# Mutating a nanobody against UmuD

The target is the error-prone repair protein UmuD from Hydrogenophilus, possibly a single domain of it: MYSTGFPSPAEHEWEKPLSLDRYLIAHPLATFFMRVGGDSLIAHGIHPGDILIVDRAVTPKVGDWVIAVEAGSFAVRCVERGQPLMVWGVVVGIARKLR

The starting nanobody, numbered sequentially rather than by an antibody scheme, is: QVQLQESGGGLVQAGGSLRLSCAASGSDISLSYVGWYRQAPGKQRELVAAISAFGTTSYANSVKGRFTISRDNAANTVYLQMNSLKPEDTAVYYCNVKWYQVDKSPGDYWGQGTQVTVSS

Every structure and outcome here comes from computation, and none has been measured in the laboratory.

Step 1. We begin with p.Val102Phe and p.Lys104Asn in the binder's CDR3, and predicted affinity falls sharply. In the starting design, our incumbent, Val102 rests against the target's Met34 and Val76. The backbones of Val102 and Lys104 hydrogen-bond to those of the target's Arg35 and Phe74, respectively. The mutant has no reliable modelled pose. A phenyl ring may crowd the space valine fills, though either mutation could be responsible.

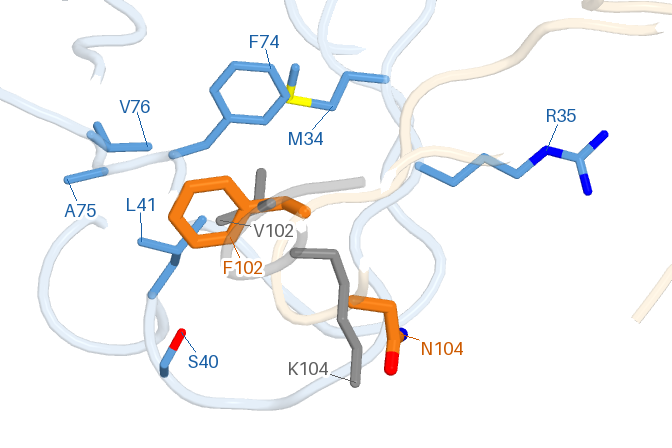
The sites of p.Val102Phe and p.Lys104Asn near target Met34, Arg35, Phe74 and Val76, with old side chains gray, new ones orange and target residues blue. These views use one predicted model apiece and draw its polar contacts as dashes; the text goes by what most predictions agree on, which may be fewer bonds.

Step 2. Next come p.Trp99Glu and p.Gln101Tyr, a pair that is expected to hurt. Both original CDR3 side chains lie against the target's Arg35, and with them replaced the model finds no dependable placement. Glutamate might seem a natural partner for arginine, but it gives up tryptophan's broad face, and the tyrosine may not fit either.

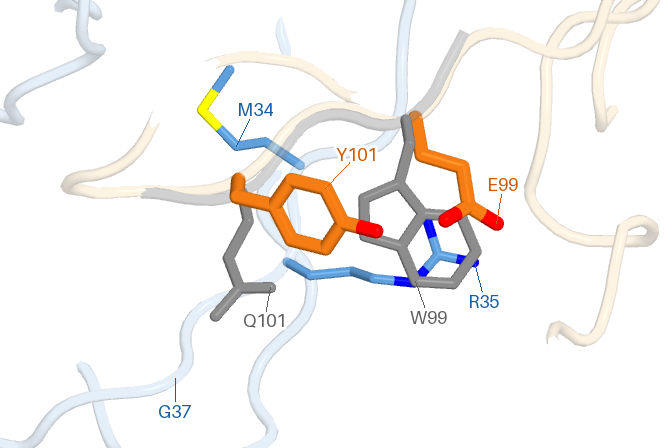
The mutations p.Trp99Glu and p.Gln101Tyr, with target Met34, Arg35 and Gly37.

Step 3. With p.Tyr100Trp and p.Gln101Leu, the nanobody is far less likely to bind, by the model. The binder's Tyr100 nestles among the target's Phe32, Met34, Phe74 and Trp88, while its backbone pairs with that of Arg35. No convincing complex emerges for the mutant. Tryptophan may be too large for this hydrophobic site, and leucine removes a polar group beside the target's arginine.

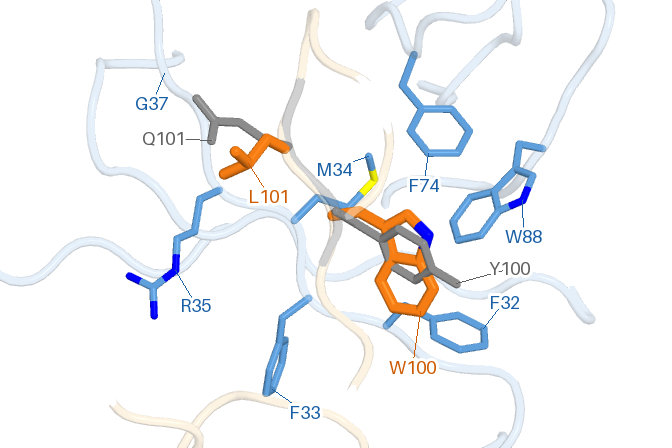
The mutations p.Tyr100Trp and p.Gln101Leu, with target Phe32, Met34, Arg35, Phe74 and Trp88.

Step 4. Now take p.Gln101Ser alone, which is expected to give a weaker binder. The pose again becomes uncertain, and this time we can attribute that to one position. Glutamine reaches along the target's Arg35, and serine is presumably too short to do the same.

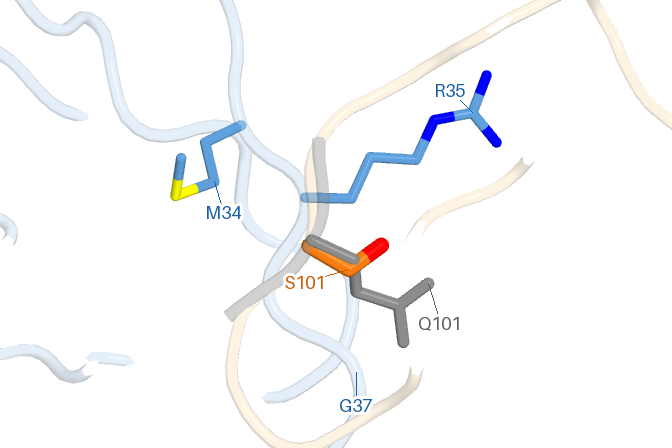
The mutation p.Gln101Ser, with target Met34, Arg35 and Gly37.

Step 5. In CDR2, p.Thr56Trp leaves predicted affinity about where it was. Threonine touches Pro28 and Leu29 in a loop of the target, whereas tryptophan keeps only Pro28. The extra bulk is apparently accommodated without adding anything, so the incumbent stays.

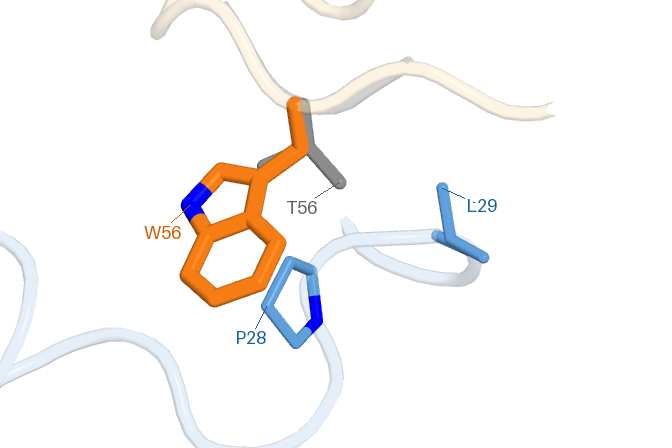
The mutation p.Thr56Trp, with target Pro28 and Leu29.

Step 6. Back in CDR3, p.Asp103Asn is expected neither to help nor to hurt. Like aspartate, asparagine hydrogen-bonds to the target's Ser40 and keeps the backbone pairing with Phe74. The negative charge seems dispensable here, and the mutation is not kept.

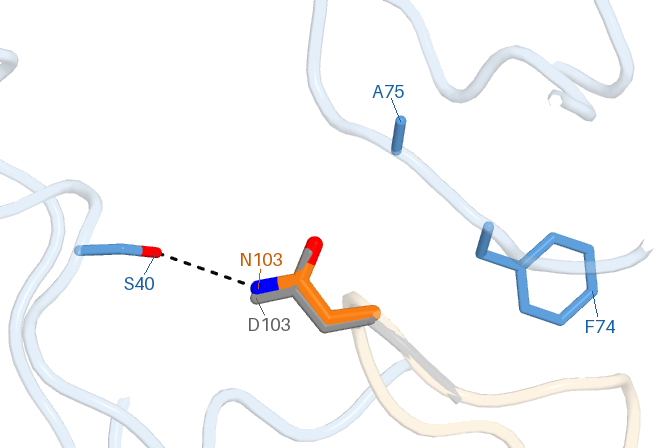
The mutation p.Asp103Asn, with target Ser40, Phe74 and Ala75.

Step 7. In CDR1, p.Leu31Tyr is about as likely to bind as the incumbent, by the model. Leucine covers the target's Phe33 and Ile51, while tyrosine meets only Phe33. Perhaps an aromatic contact offsets the lost aliphatic one. We still hold the starting design.

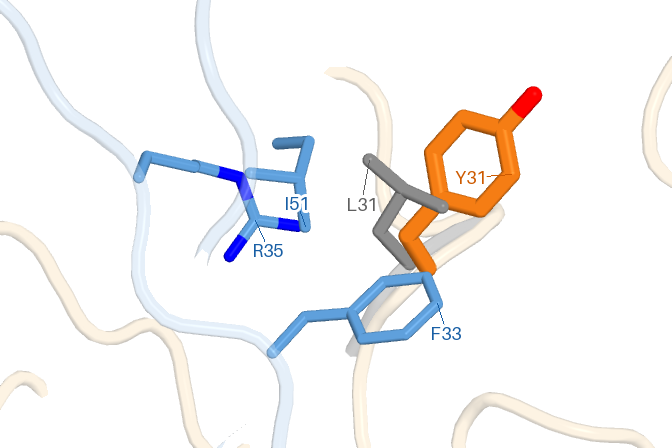
The mutation p.Leu31Tyr, with target Phe33, Arg35 and Ile51.

Step 8. We combine p.Gln101Glu with p.Asp103Gly, and predicted affinity rises. Glutamate lies along the target's Arg35 as glutamine did, plausibly adding a favorable opposite charge. Glycine gives up the hydrogen bond to the target's Ser40 but retains the backbone pairing with Phe74, and may let CDR3 turn more easily. We cannot divide the credit, and both mutations enter the new incumbent.

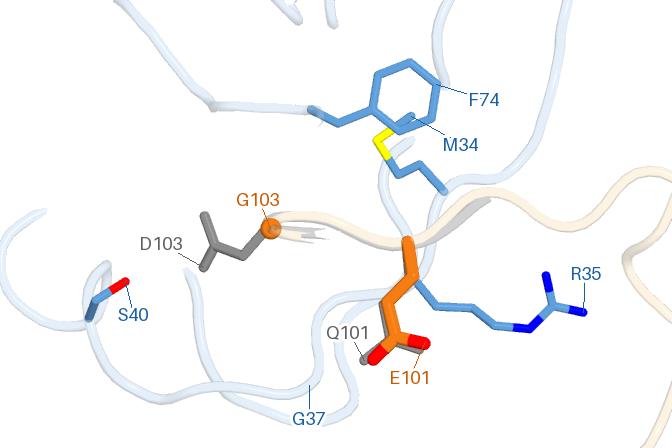
The mutations p.Gln101Glu and p.Asp103Gly, with target Arg35, Ser40 and Phe74.

Step 9. On that background, p.Leu31Thr and p.Glu101Ile are expected to hurt badly. The incumbent's Leu31 meets the target's Phe33 and Ile51, and its Glu101 meets Arg35, but the mutant cannot be placed with confidence. Threonine offers less hydrophobic surface, and isoleucine has no charge to complement arginine. Either loss could matter.

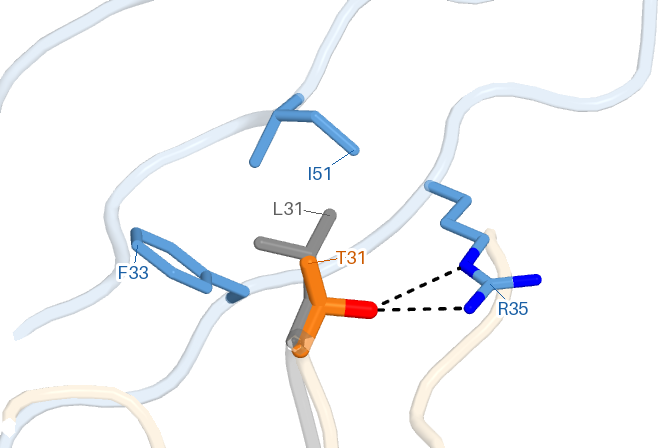
The mutation p.Leu31Thr, with target Phe33, Arg35 and Ile51.

Step 10. Introducing p.Ala53Leu and p.Ser105Leu is expected to make a much weaker binder. Ala53 in CDR2 sits against the target's Phe33, and Ser105 in CDR3 only grazes the target's Gly72, Ser73 and Phe74. With both enlarged, no trustworthy pose remains. At least one of these positions may lack room for leucine.

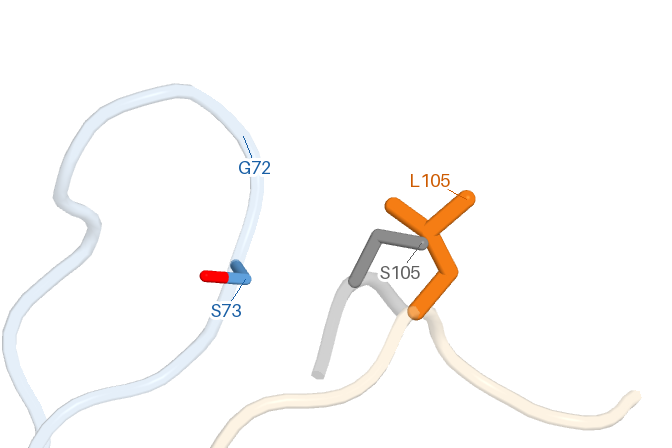
The mutation p.Ser105Leu, with target Gly72 and Ser73.

Step 11. With p.Ser32Gly and p.Tyr100Phe, predicted affinity drops. Phenylalanine preserves tyrosine's contacts with the target's Phe32, Met34, Phe74 and Trp88, along with the backbone pairing. In CDR1, however, glycine loses serine's hydrogen bond to the target's Arg35 and has no stable contact left. That makes the missing serine the likelier cause, although the pair does not prove it.

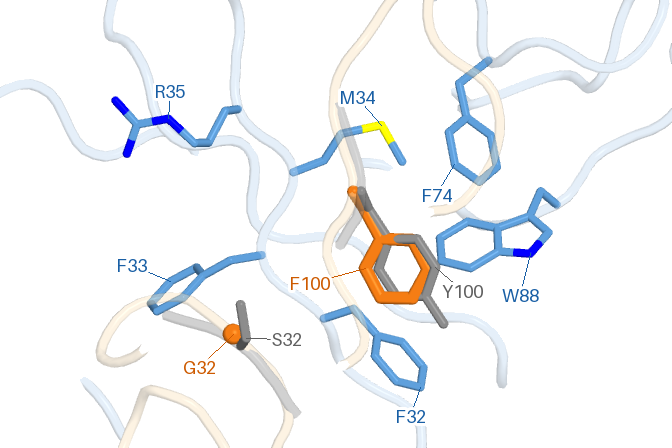
The mutations p.Ser32Gly and p.Tyr100Phe, with target Phe32, Met34, Arg35, Phe74 and Trp88.

Step 12. The single mutation p.Trp99Pro makes binding far less likely, by the model. Tryptophan's contact with the target's Arg35 gives way to an unresolved pose. Proline removes the aromatic surface and also constrains the backbone just before CDR3 pairs with the target's strand, and both effects may contribute.

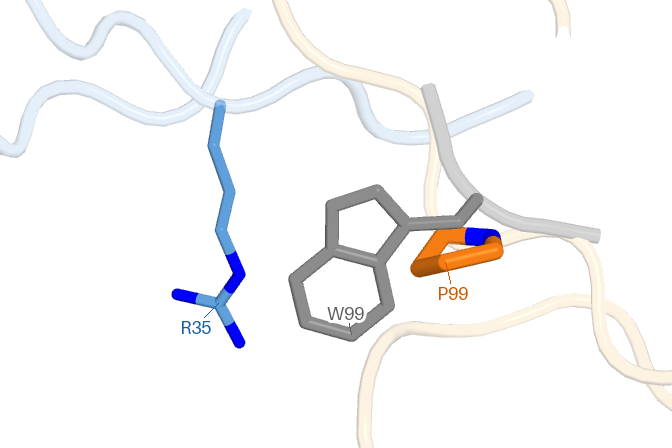
The mutation p.Trp99Pro, with target Arg35.

Step 13. Pairing p.Tyr100Phe with p.Lys104Ser is expected to hurt. Phenylalanine again occupies tyrosine's site, and serine keeps lysine's backbone hydrogen bond with the target's Phe74. Because the contacts are unchanged, they do not explain this outcome.

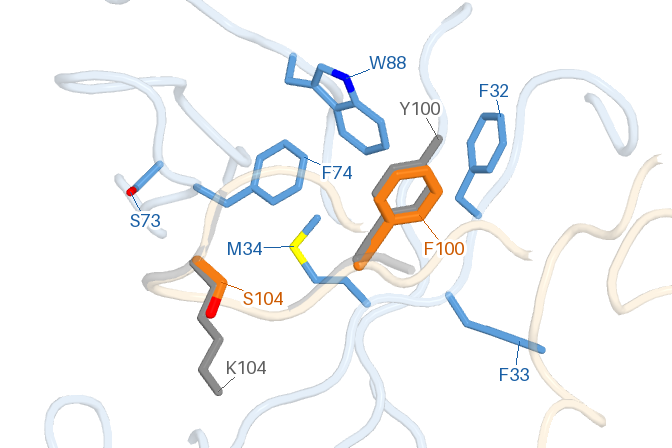
The mutations p.Tyr100Phe and p.Lys104Ser, with target Phe32, Met34, Ser73, Phe74 and Trp88.

Step 14. In CDR2, p.Ser52Asn is expected to yield a stronger binder. Serine just brushes the target's Pro28, and asparagine lightly reaches Leu29 too. The binder's Phe54 gains contact with that proline, while its Thr56 loses it, and its Tyr33 leaves the target's Phe32. The longer polar side chain may reseat CDR2 against the target's loop. This design becomes the incumbent.

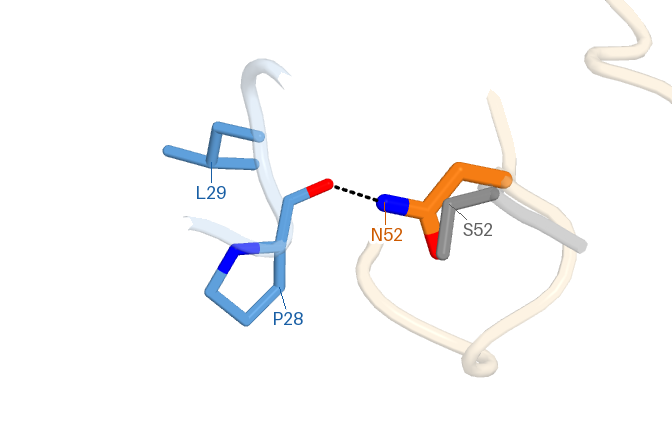
The mutation p.Ser52Asn, with target Pro28 and Leu29.

Step 15. Then come p.Leu31Gly and p.Gly103Arg, and predicted affinity falls steeply. The model no longer settles on a complex. Glycine removes the side chain that covered the target's Phe33 and Ile51, while arginine adds bulk and positive charge where CDR3 pairs with the target's Phe74. Their effects cannot be separated.

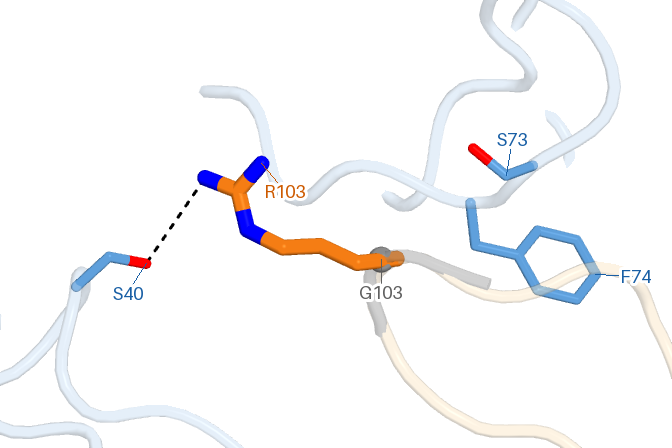
The mutation p.Gly103Arg, with target Ser40, Ser73 and Phe74.

Step 16. Together, p.Tyr33Pro and p.Thr56Val are expected to help. The incumbent's Tyr33 has no persistent contact, whereas proline meets the target's Phe32 and may stiffen CDR1. Valine keeps threonine's contact with the target's Leu29, trading a hydroxyl for a methyl that should suit this nonpolar neighbor. Either could supply the gain, and both are carried forward.

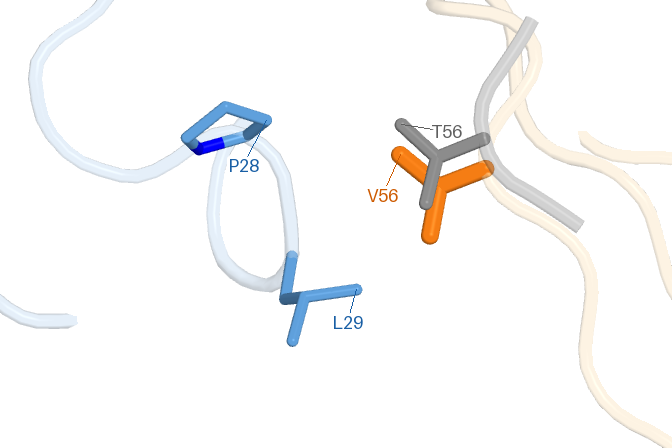
The mutation p.Thr56Val, with target Pro28 and Leu29.

Step 17. On its own, p.Tyr100Phe leaves predicted affinity essentially unchanged, so tyrosine stays. The ring keeps the same target neighbors and the backbone still pairs with the target's Arg35, suggesting that the hydroxyl matters little. This points toward p.Ser32Gly and p.Lys104Ser as the costs in steps 11 and 13, although the background has since changed.

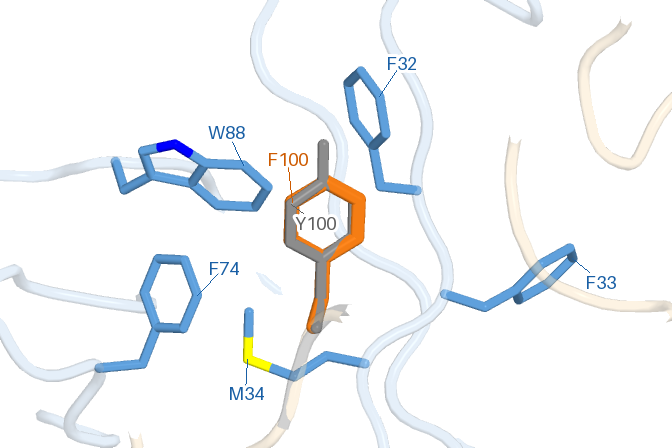
The mutation p.Tyr100Phe, with target Phe32, Met34, Phe74 and Trp88.

Step 18. With p.Ser32Thr and p.Gly103Asn, the nanobody is less likely to bind, by the model. Threonine only skims the target's Arg35, losing serine's hydrogen bond, though the binder's Asp28 gains a backbone hydrogen bond to that arginine. Asparagine keeps the pairing with the target's Phe74 and restores the bond to Ser40. These new bonds apparently do not make up for losing the serine, the glycine or both.

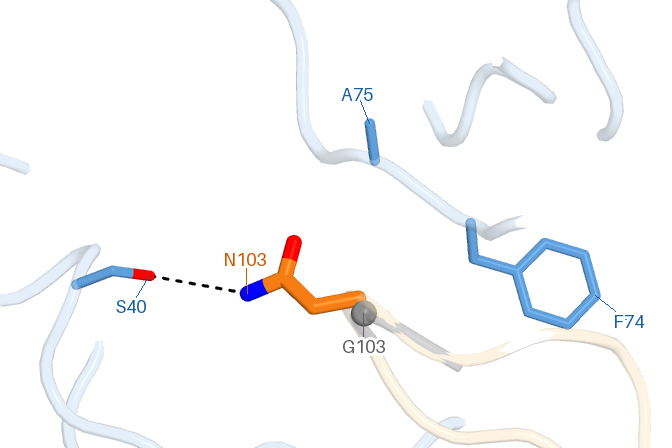
The mutation p.Gly103Asn, with target Ser40, Phe74 and Ala75.

Step 19. The mutations p.Leu31Arg and p.Tyr100Ser are expected to produce a far weaker binder, and no credible pose is found. Arginine brings a charge to the target's hydrophobic Phe33 and Ile51. Serine cannot fill the space among the target's Phe32, Met34, Phe74 and Trp88. Either change could account for the loss.

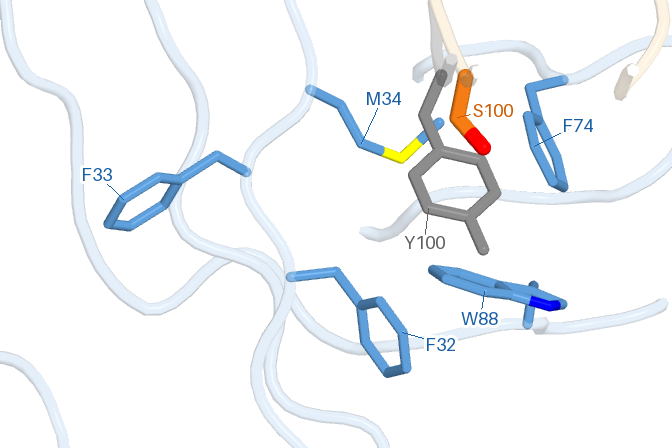
The mutation p.Tyr100Ser, with target Phe32, Met34, Phe74 and Trp88.

The best design overall is the incumbent from step 16, carrying p.Tyr33Pro, p.Ser52Asn, p.Thr56Val, p.Gln101Glu and p.Asp103Gly. Its predicted affinity is far above that of the start. Its interface is modelled with confidence, and there the binder's Asn52 hydrogen-bonds to the backbone of the target's Pro28.

Its sequence is: QVQLQESGGGLVQAGGSLRLSCAASGSDISLSPVGWYRQAPGKQRELVAAINAFGVTSYANSVKGRFTISRDNAANTVYLQMNSLKPEDTAVYYCNVKWYEVGKSPGDYWGQGTQVTVSS

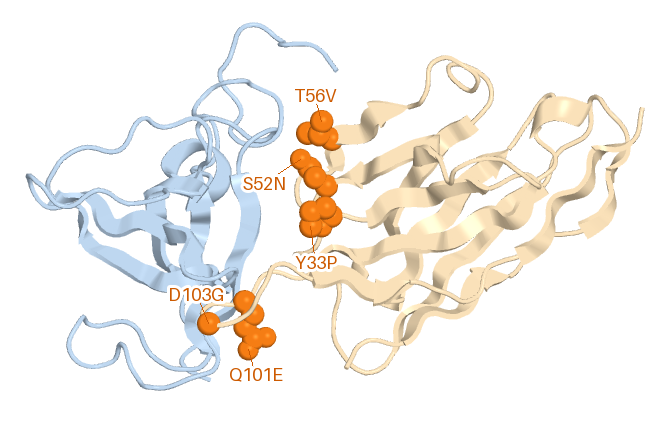
The whole final complex, with the target pale blue, the binder pale orange and the side chains that differ from the start as orange spheres.

So what does UmuD want from a binder? The predictions favor a CDR3 whose backbone pairs with the target's strands at Arg35 and Phe74. Binder position 100 is best served by tyrosine or phenylalanine, set among the target's Phe32, Met34, Phe74 and Trp88. The best design also keeps a compact Val102, a flexible Gly103 and Lys104. Around the target's Arg35, the model prefers the binder's aromatic Trp99, a long polar or acidic side chain at 101, and a hydrogen bond from Ser32.

Elsewhere, the predictions favor a sizeable hydrophobic residue at binder position 31 and a small Ala53, both against the target's Phe33. The binder's Asn52, Phe54 and Val56 meet the target loop holding Pro28 and Leu29, and its Pro33 meets the target's Phe32.

On the binder, avoid proline at 99 and serine at 101, each predicted to hurt alone. Be wary also of small or charged residues at 31, replacing Ser32 or Lys104, departing far from tyrosine's size at 100, and adding bulk at 53, 102, 103 or 105, although those warnings rest on paired mutations.